Design review: an antibody Fv against the ArnR1-like winged helix-turn-helix domain-containing protein

The target is the ArnR1-like winged helix-turn-helix domain-containing protein from Methanomicrobia, and the binder is an antibody Fv.
Target sequence: MNTEGMPLWKGTLDIPPKIGDDTKKMKRGVSTRSRWEIIQDILDVIVTTENRAKKTRIMKMAYLDWKNFQRHFGFLIDSGFIVEIDDPSEGTVYGLTRRGKELRSKLKDLELVVSV
Starting binder, VH and VL: VH: EVKLEESGAELVRPGASVTLSCAASGYTFTDYLMHWVKQPPVGGLEWIGTLHPEKGATAYNQNFKGRATLTADKSSSTAYMELRSLTSEDSAVYYCTRGSPLPSPDDVIIALEYWGQGTSVTVSS VL: DIQMTQSPSSLSASLGGKVTITCQSSQDIRFVVGWYQHKPGKGPRLLIHYADELGPDIPSRFSGSGSGRDYSFSISNLEPEDTATYYCLQLRKFPYTFGAGTKLELK

Computed backbone of the complex, before any changes:
Amino acid sequence: MNTEGMPLWKGTLDIPPKIGDDTKKMKRGVSTRSRWEIIQDILDVIVTTENRAKKTRIMKMAYLDWKNFQRHFGFLIDSGFIVEIDDPSEGTVYGLTRRGKELRSKLKDLELVVSV
Amino acid sequence: EVKLEESGAELVRPGASVTLSCAASGYTFTDYLMHWVKQPPVGGLEWIGTLHPEKGATAYNQNFKGRATLTADKSSSTAYMELRSLTSEDSAVYYCTRGSPLPSPDDVIIALEYWGQGTSVTVSS
Amino acid sequence: DIQMTQSPSSLSASLGGKVTITCQSSQDIRFVVGWYQHKPGKGPRLLIHYADELGPDIPSRFSGSGSGRDYSFSISNLEPEDTATYYCLQLRKFPYTFGAGTKLELK
Repeated sequence: MNTEGMPLWKGTLDIPPKIGDDTKKMKRGVSTRSRWEIIQDILDVIVTTENRAKKTRIMKMAYLDWKNFQRHFGFLIDSGFIVEIDDPSEGTVYGLTRRGKELRSKLKDLELVVSV
Repeated sequence: EVKLEESGAELVRPGASVTLSCAASGYTFTDYLMHWVKQPPVGGLEWIGTLHPEKGATAYNQNFKGRATLTADKSSSTAYMELRSLTSEDSAVYYCTRGSPLPSPDDVIIALEYWGQGTSVTVSS
Repeated sequence: DIQMTQSPSSLSASLGGKVTITCQSSQDIRFVVGWYQHKPGKGPRLLIHYADELGPDIPSRFSGSGSGRDYSFSISNLEPEDTATYYCLQLRKFPYTFGAGTKLELK
């Protein structure tokens, strides 16, 4: 068991989401996401989980493998867009800094401009 | 306006226990972690522990584990610290402080933003 | 545990001048450091959080910087009200730890 009380995983929980979740996959239906699309997805997961998600949950919900996750998540932490939070009930969870919220907002604004 | 009103000064004997209170107002009490900090007469500040006021979960500085107990009463928005087996080394000012927010969809600020005025505890024989 | 080594322990400075206080952590704290002002008879006051972000209603003559293990805090255009003890605090990881403090006295 890891330090979070979860069983050790070998990636056997890659079961696809239900049909309703397929619209997210189809929305991202390009076979590879750009770096900034990946970053936006990570930031969106943190917002959706209300700054309470553990690292492994963020990785799963953003549909990332370990190597890509470590690269992008490490960049976000090292650049000060994401911060680690010690919670006496939850352990280590992750939240957006002010800079992280601004980055997410600017990425959404840029997406709107490009799509028009 | 956020306020943390701490209980009054305490004069206690060695070996006794004391319970300090911190009444919070001006915000939703269960939305923020509550911390306690010791200021001895000589030396700097020392973190005692952290309380999750909704869930009751705690984390303690090892120097106080087993002697300090942090609790909260949600209905009165009041945090408590019981400190047991007092010695002269426990003579200090004790602060409550509202800090690092519980996770939320809003801003995450990692700081001890608001502080009580402090409670003086004197342990004398 | 993360140790915070703060220096200097005391300072004397002139009105209108500038002072700088440093903290070095024993581990990388990834900007999760705050700077606090403490005056006798009052609770500490948050000045800077997340290494360089001003607290609410804090004048811009207070500033912070740093990364990794090395952090600095400065007060420019010193005023008489700045006489206080100043502390750094890391909130990266339990147990939370303070620097030893810097007593600042205005001449």
Everything below about structure or binding was computed from modelled complexes of the two partners; nothing was measured. Binder residues carry the prefix H: or L: and are counted sequentially along each chain, while residues without a prefix belong to the target.

The first variant made two changes to the heavy chain of the starting design, A57G in CDR-H2 and D107T in CDR-H3. H:A57 had packed against P88 and S89, and H:D107 had formed a salt bridge with K101. Carrying H:A57G + H:D107T, the binder was predicted to bind better than the parent sequence, so both changes were kept. H:G57 now made a backbone hydrogen bond to S89. H:T107 gave up the salt bridge but lay against L96, T97, R98 and K101. A small, uncharged side chain may suit that mixed surface better than an acid tied to one lysine, though the two changes were never separated.

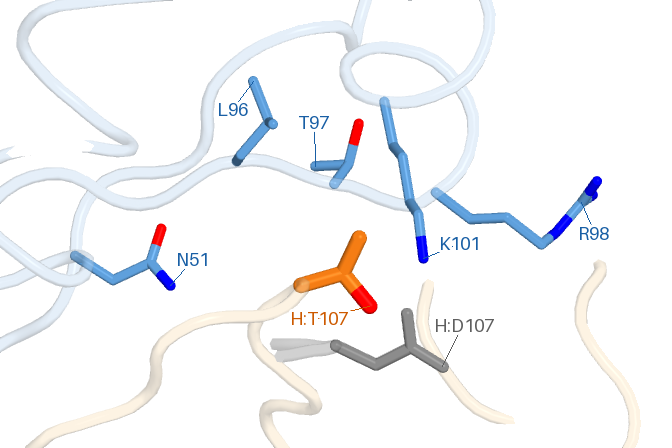
Close-up of H:D107T, with the old side chain in gray, the new one in orange and target residues N51, L96, T97, R98 and K101 in blue. Dashes in these pictures mark polar contacts in a single prediction; the description keeps to bonds found in a majority of the models.

The next variant changed H:P103R, also in CDR-H3. In the new parent sequence H:P103 sat at the edge of E50 and R52, making little contact with either. H:P103R vs. the parent sequence: stronger, by prediction, and the arginine was carried forward. H:R103 packed against E50, and in the light chain the side chain of L:Y50 gained a hydrogen bond to the backbone of G80. The likely reason is charge, since a positive side chain had been placed beside an acidic target residue.

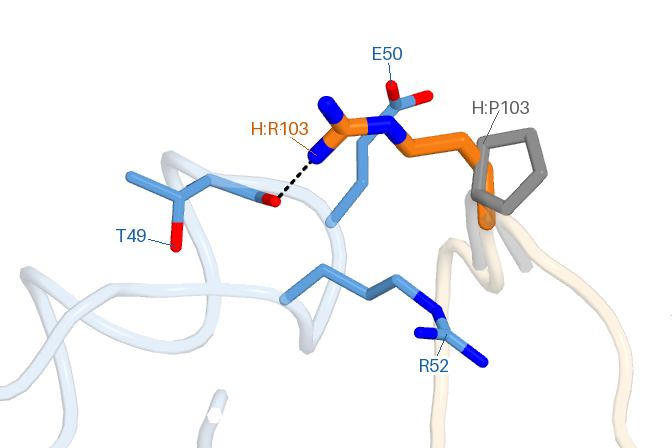
Close-up of H:P103R, with target residues T49, E50 and R52.

One position earlier in CDR-H3, a variant carried H:L102V. The leucine's contact was a backbone hydrogen bond to R52. With H:L102V introduced, the predicted verdict for binding was no change, and the parent sequence stayed as it was. H:V102 made the same backbone hydrogen bond. Because that contact doesn't depend on the side chain, exchanging one aliphatic residue for another probably had little to disturb.

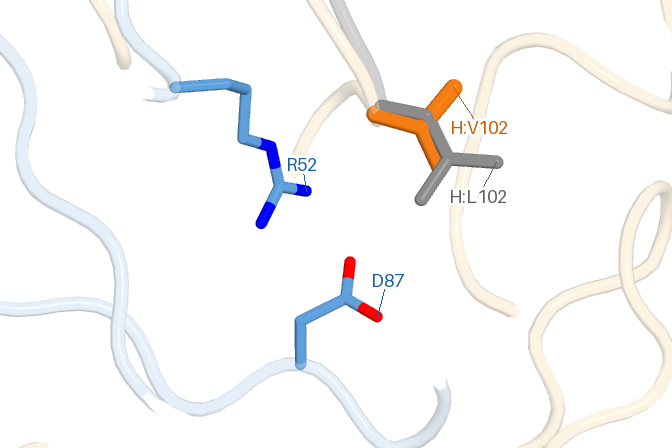
Close-up of H:L102V, with target residues R52 and D87.

Attention then moved to CDR-L3 with L:F94Y. L:F94 packed on D86 and made a backbone hydrogen bond to the same residue. Under L:F94Y, predicted affinity for the target held steady, and the phenylalanine was retained. The tyrosine still packed on D86, but its hydrogen bond to the D86 backbone now came from the side chain. The two residues share an aromatic ring, which may be why they were interchangeable here.

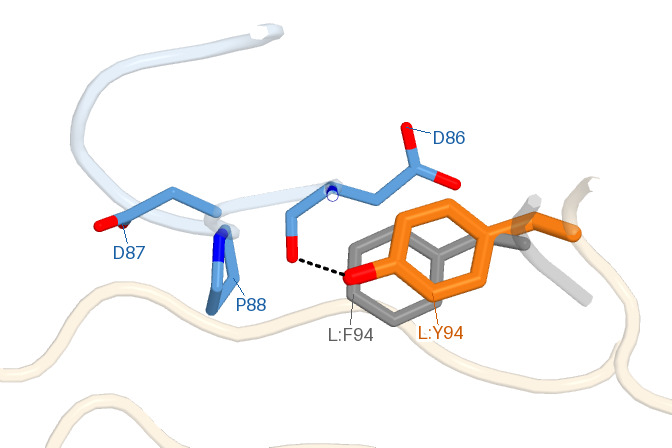
Close-up of L:F94Y, with target residues D86, D87 and P88.

The same position was changed again, this time as L:F94M, so the starting contacts with D86 were those just described. Carrying L:F94M, the binder was predicted to bind worse than the parent sequence, and the change was dropped. The methionine still packed on D86, but the hydrogen bond was gone. A flexible, non-aromatic chain seems a poorer substitute for the ring, even at a broadly similar size.

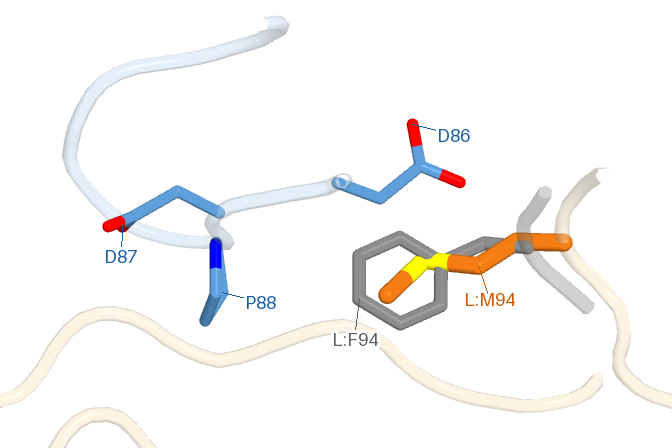
Close-up of L:F94M, with target residues D86, D87 and P88.

Two neighbours in CDR-H3 were then changed together, H:T107L + H:V108Y. H:T107 was packing on T97 and K101. H:V108 packed on I85 and G95 and paired with L96 through hydrogen bonds between the two backbones. H:T107L + H:V108Y vs. the parent sequence: weaker, as modelled, so neither change was kept. H:L107 touched only R98 and H:Y108 only N51, so the pairing with L96 was lost. Nearby, H:D106 lost its salt bridge with K101. The larger side chains probably could not be held without shifting this stretch of the loop, but the result can't be assigned to either one.

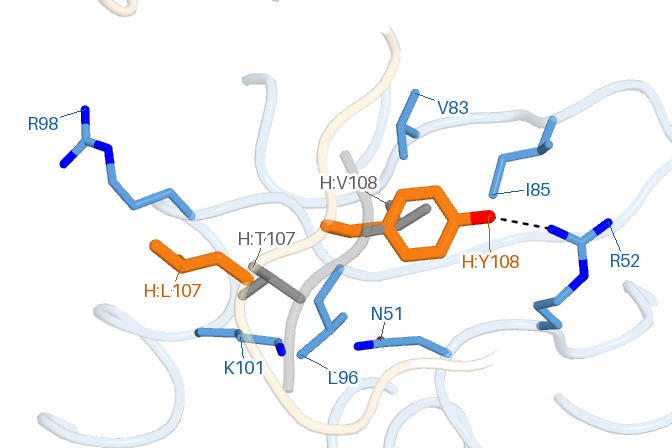
Close-up of H:T107L and H:V108Y, with target residues N51, R52, V83, I85, L96, R98 and K101.

Another paired variant put tyrosine at two CDR-H3 positions, H:L102Y + H:I110Y. H:L102 made its backbone hydrogen bond to R52, and H:I110 packed on V83 and I85, two hydrophobic strand residues. With H:L102Y + H:I110Y introduced, the predicted verdict was a large impairment, and the parent sequence was unchanged. Locally the contacts looked richer: H:Y102 kept its hydrogen bond and also packed on R52, while H:Y110 kept its packing and added a side-chain hydrogen bond to the backbone of D86. Elsewhere, H:V108 no longer packed on G95 and L:Y50 lost its hydrogen bond to G80. These losses hardly account for so large a drop; the added bulk may have carried a cost that a list of contacts doesn't show.

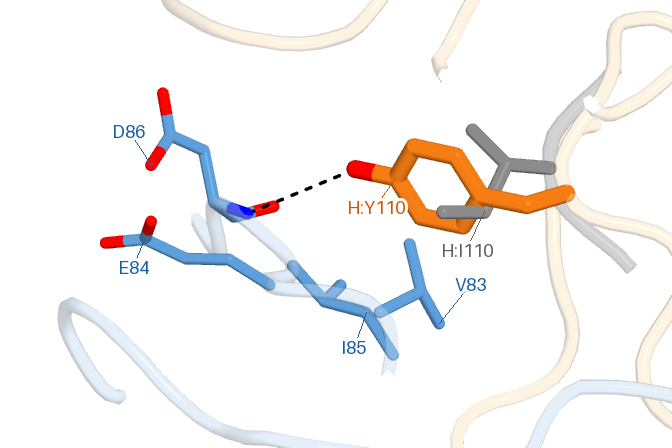
Close-up of H:I110Y, with target residues V83, E84, I85 and D86.

A variant spanning both chains combined H:L102T with L:K93R in CDR-L3. H:L102 again offered its backbone hydrogen bond to R52, and L:K93 only skirted D86. Under H:L102T + L:K93R, predicted affinity held steady, and neither change was adopted. H:T102 kept the hydrogen bond, and L:R93 formed a salt bridge with E84. That gain may have counted for little because L:R92 already supplied a positive charge to E84.

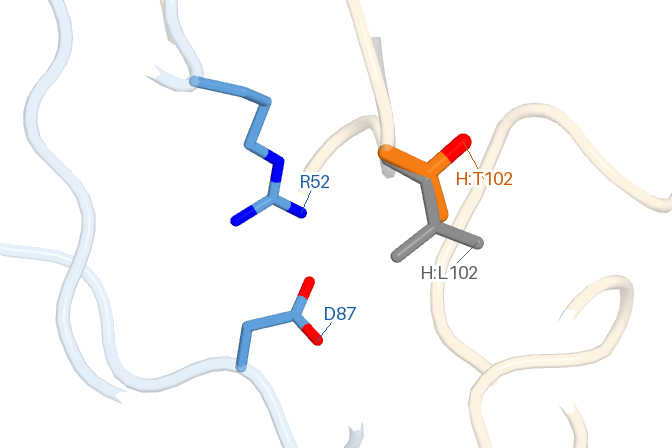
Close-up of H:L102T, with target residues R52 and D87.

Position 102 was changed once more, in H:L102M + H:P105R. The leucine's contact was as before, and H:P105, further along CDR-H3, lay near N51 without much contact. Carrying H:L102M + H:P105R, the binder was predicted to bind about as well as the parent sequence, which therefore stood. H:M102 kept the backbone hydrogen bond and packed on R52, while H:R105 packed on E50. With H:R103 already beside E50, a second arginine may have had little to add.

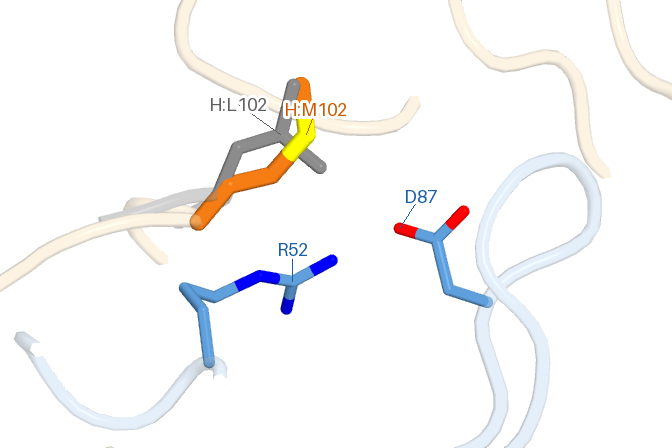
Close-up of H:L102M, with target residues R52 and D87.

Between those two positions lies H:S104, which was changed in H:S104R. Its backbone formed hydrogen bonds with the backbone of E50 and to N51. H:S104R vs. the parent sequence: weaker, by prediction, and the serine was kept. The arginine held no steady contact with the target, and both sets of hydrogen bonds disappeared. The much larger side chain probably prevented the backbone from staying close, so the positive charge gained nothing from E50.

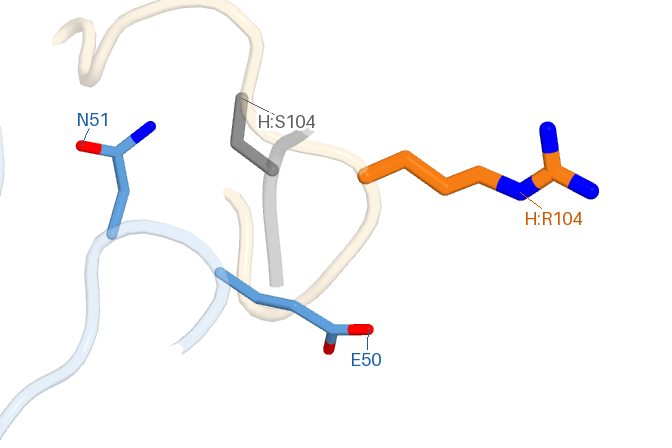
Close-up of H:S104R, with target residues E50 and N51.

In CDR-H2 a variant carried H:L51W. H:L51 came near P88 but made little contact with it. With H:L51W introduced, the predicted verdict was a severe impairment, and the leucine was kept. The tryptophan made no steady contact with the target. Around it, H:H52 gained a hydrogen bond to D87 and packing on P88, and H:E54 gained a backbone hydrogen bond to S89, but H:L33 lost its packing on P88 and L:Y50 its hydrogen bond to G80. This mixed tally doesn't explain the size of the drop. A bulky ring system at a position with so little target contact may have disturbed the binder itself.

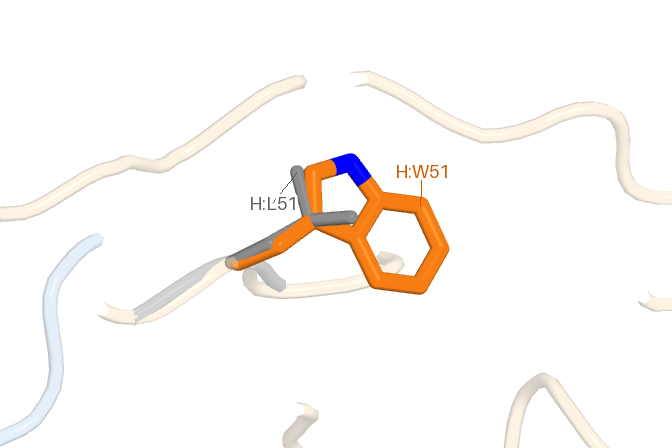
Close-up of H:L51W, with the old binder laid onto the new pose and no target residue close enough to be drawn.

L:F94 was revisited with L:F94A. The phenylalanine still had its packing on D86 and its backbone hydrogen bond there. Under L:F94A, predicted affinity went down, and the change was not kept. The alanine was left with only a marginal approach to D86 and no hydrogen bond. Removing the ring probably left a gap that so small a side chain could not fill.

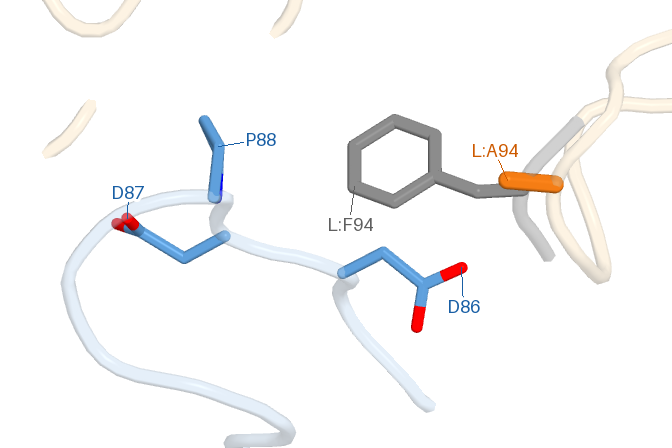
Close-up of L:F94A, with target residues D86, D87 and P88.

Position 107 came up again as H:T107N, on its own. H:T107 packed on T97 and K101. Carrying H:T107N, the binder was predicted to bind like the parent sequence, so the threonine remained. The asparagine reached L96, T97, R98 and K101. Both side chains are small, polar and uncharged, which may matter more here than the exact number of neighbours.

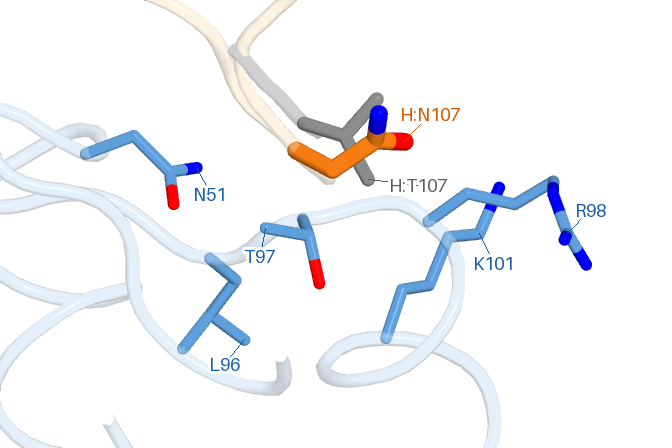
Close-up of H:T107N, with target residues N51, L96, T97, R98 and K101.

The following variant changed H:I110V in CDR-H3. The isoleucine packed on V83 and I85. H:I110V vs. the parent sequence: stronger, as predicted, and the valine was carried forward. It packed on the same two residues, and in CDR-H2 H:K55 gained packing on E90. The contacts explain little of the improvement; a slightly slimmer hydrophobic side chain may simply fit better against V83 and I85.

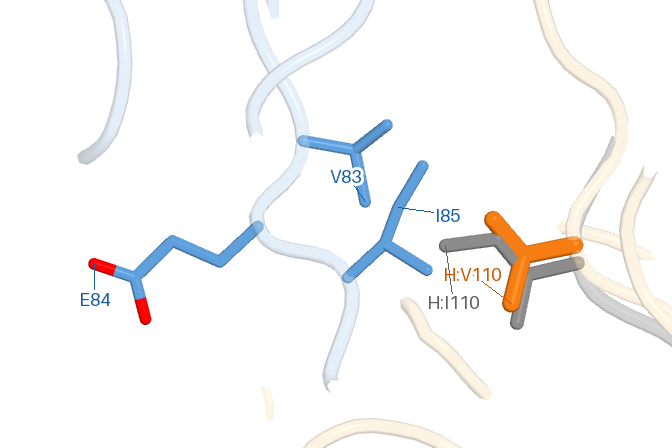
Close-up of H:I110V, with target residues V83, E84 and I85.

With the valine in place, H:D31S in CDR-H1 was tried together with H:L102V. H:D31 had no steady contact with the target, and H:L102 had its backbone hydrogen bond to R52. With H:D31S + H:L102V introduced, the predicted verdict was no change, and the parent sequence was left alone. H:S31 also made no steady contact, and H:V102 kept the hydrogen bond. L:Y50 lost its hydrogen bond to G80 and L:F94 its packing on P88, with no visible penalty. Neither changed side chain had much of a role at the interface, which fits the flat result.

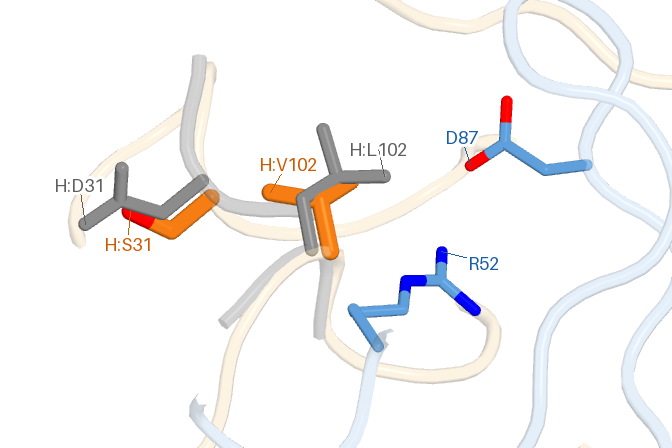
Close-up of H:L102V and H:D31S, with target residues R52 and D87.

The overall best was therefore the parent sequence as it stood after H:I110V. It differs from the starting design by H:A57G, H:P103R, H:D107T and H:I110V, and is predicted to bind far better.
Final binder, VH and VL: VH: EVKLEESGAELVRPGASVTLSCAASGYTFTDYLMHWVKQPPVGGLEWIGTLHPEKGGTAYNQNFKGRATLTADKSSSTAYMELRSLTSEDSAVYYCTRGSPLRSPDTVIVALEYWGQGTSVTVSS VL: DIQMTQSPSSLSASLGGKVTITCQSSQDIRFVVGWYQHKPGKGPRLLIHYADELGPDIPSRFSGSGSGRDYSFSISNLEPEDTATYYCLQLRKFPYTFGAGTKLELK

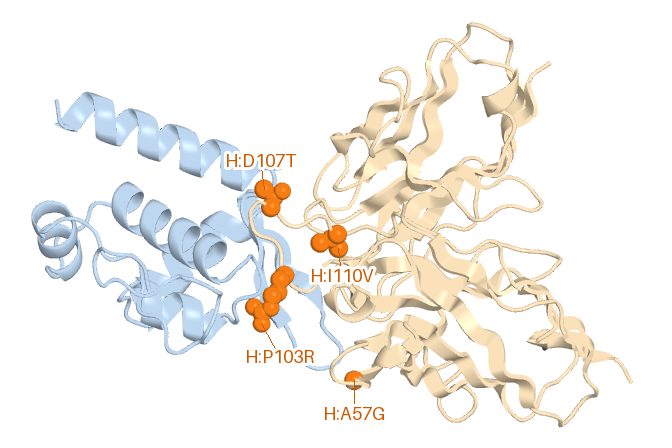
The whole final complex, with the target in pale blue, the binder in pale orange and the side chains that differ from the start as orange spheres.

For the next person to work on this target, the predictions favor a CDR-H3 that stays close to E50, N51 and L96 through its backbone. H:S104 should remain small, since arginine there cost the contacts with E50 and N51. H:V108 is best left alone, although its only test was coupled to H:T107L. At H:103 a positive side chain suits E50, but a further arginine at H:105 showed no added benefit.

At H:110 the strand residues V83 and I85 favor a compact hydrophobic residue, valine over isoleucine. Tyrosine looks unwise, with the caveat that it was tested only alongside H:L102Y. At H:107 small, uncharged polar residues are favored: threonine and asparagine were equivalent, while the cases against aspartate and leucine both come from paired changes. H:102 tolerated valine, and also threonine and methionine in paired variants, so it offers little leverage.

In the light chain, position 94 wants an aromatic ring against D86; phenylalanine and tyrosine serve equally, and methionine and alanine do not. The acidic patch is met by basic residues, with L:R30 reaching D78 and E84, L:R92 reaching E84 and H:K55 reaching E90. On the basic side, H:D106 pairs with K101 and L:E53 with R98. None of these five was itself varied, so keeping them is a sensible default rather than a tested rule. Near P88 and S89, glycine at H:57 came in with a favorable pair, and tryptophan at H:51 should be avoided.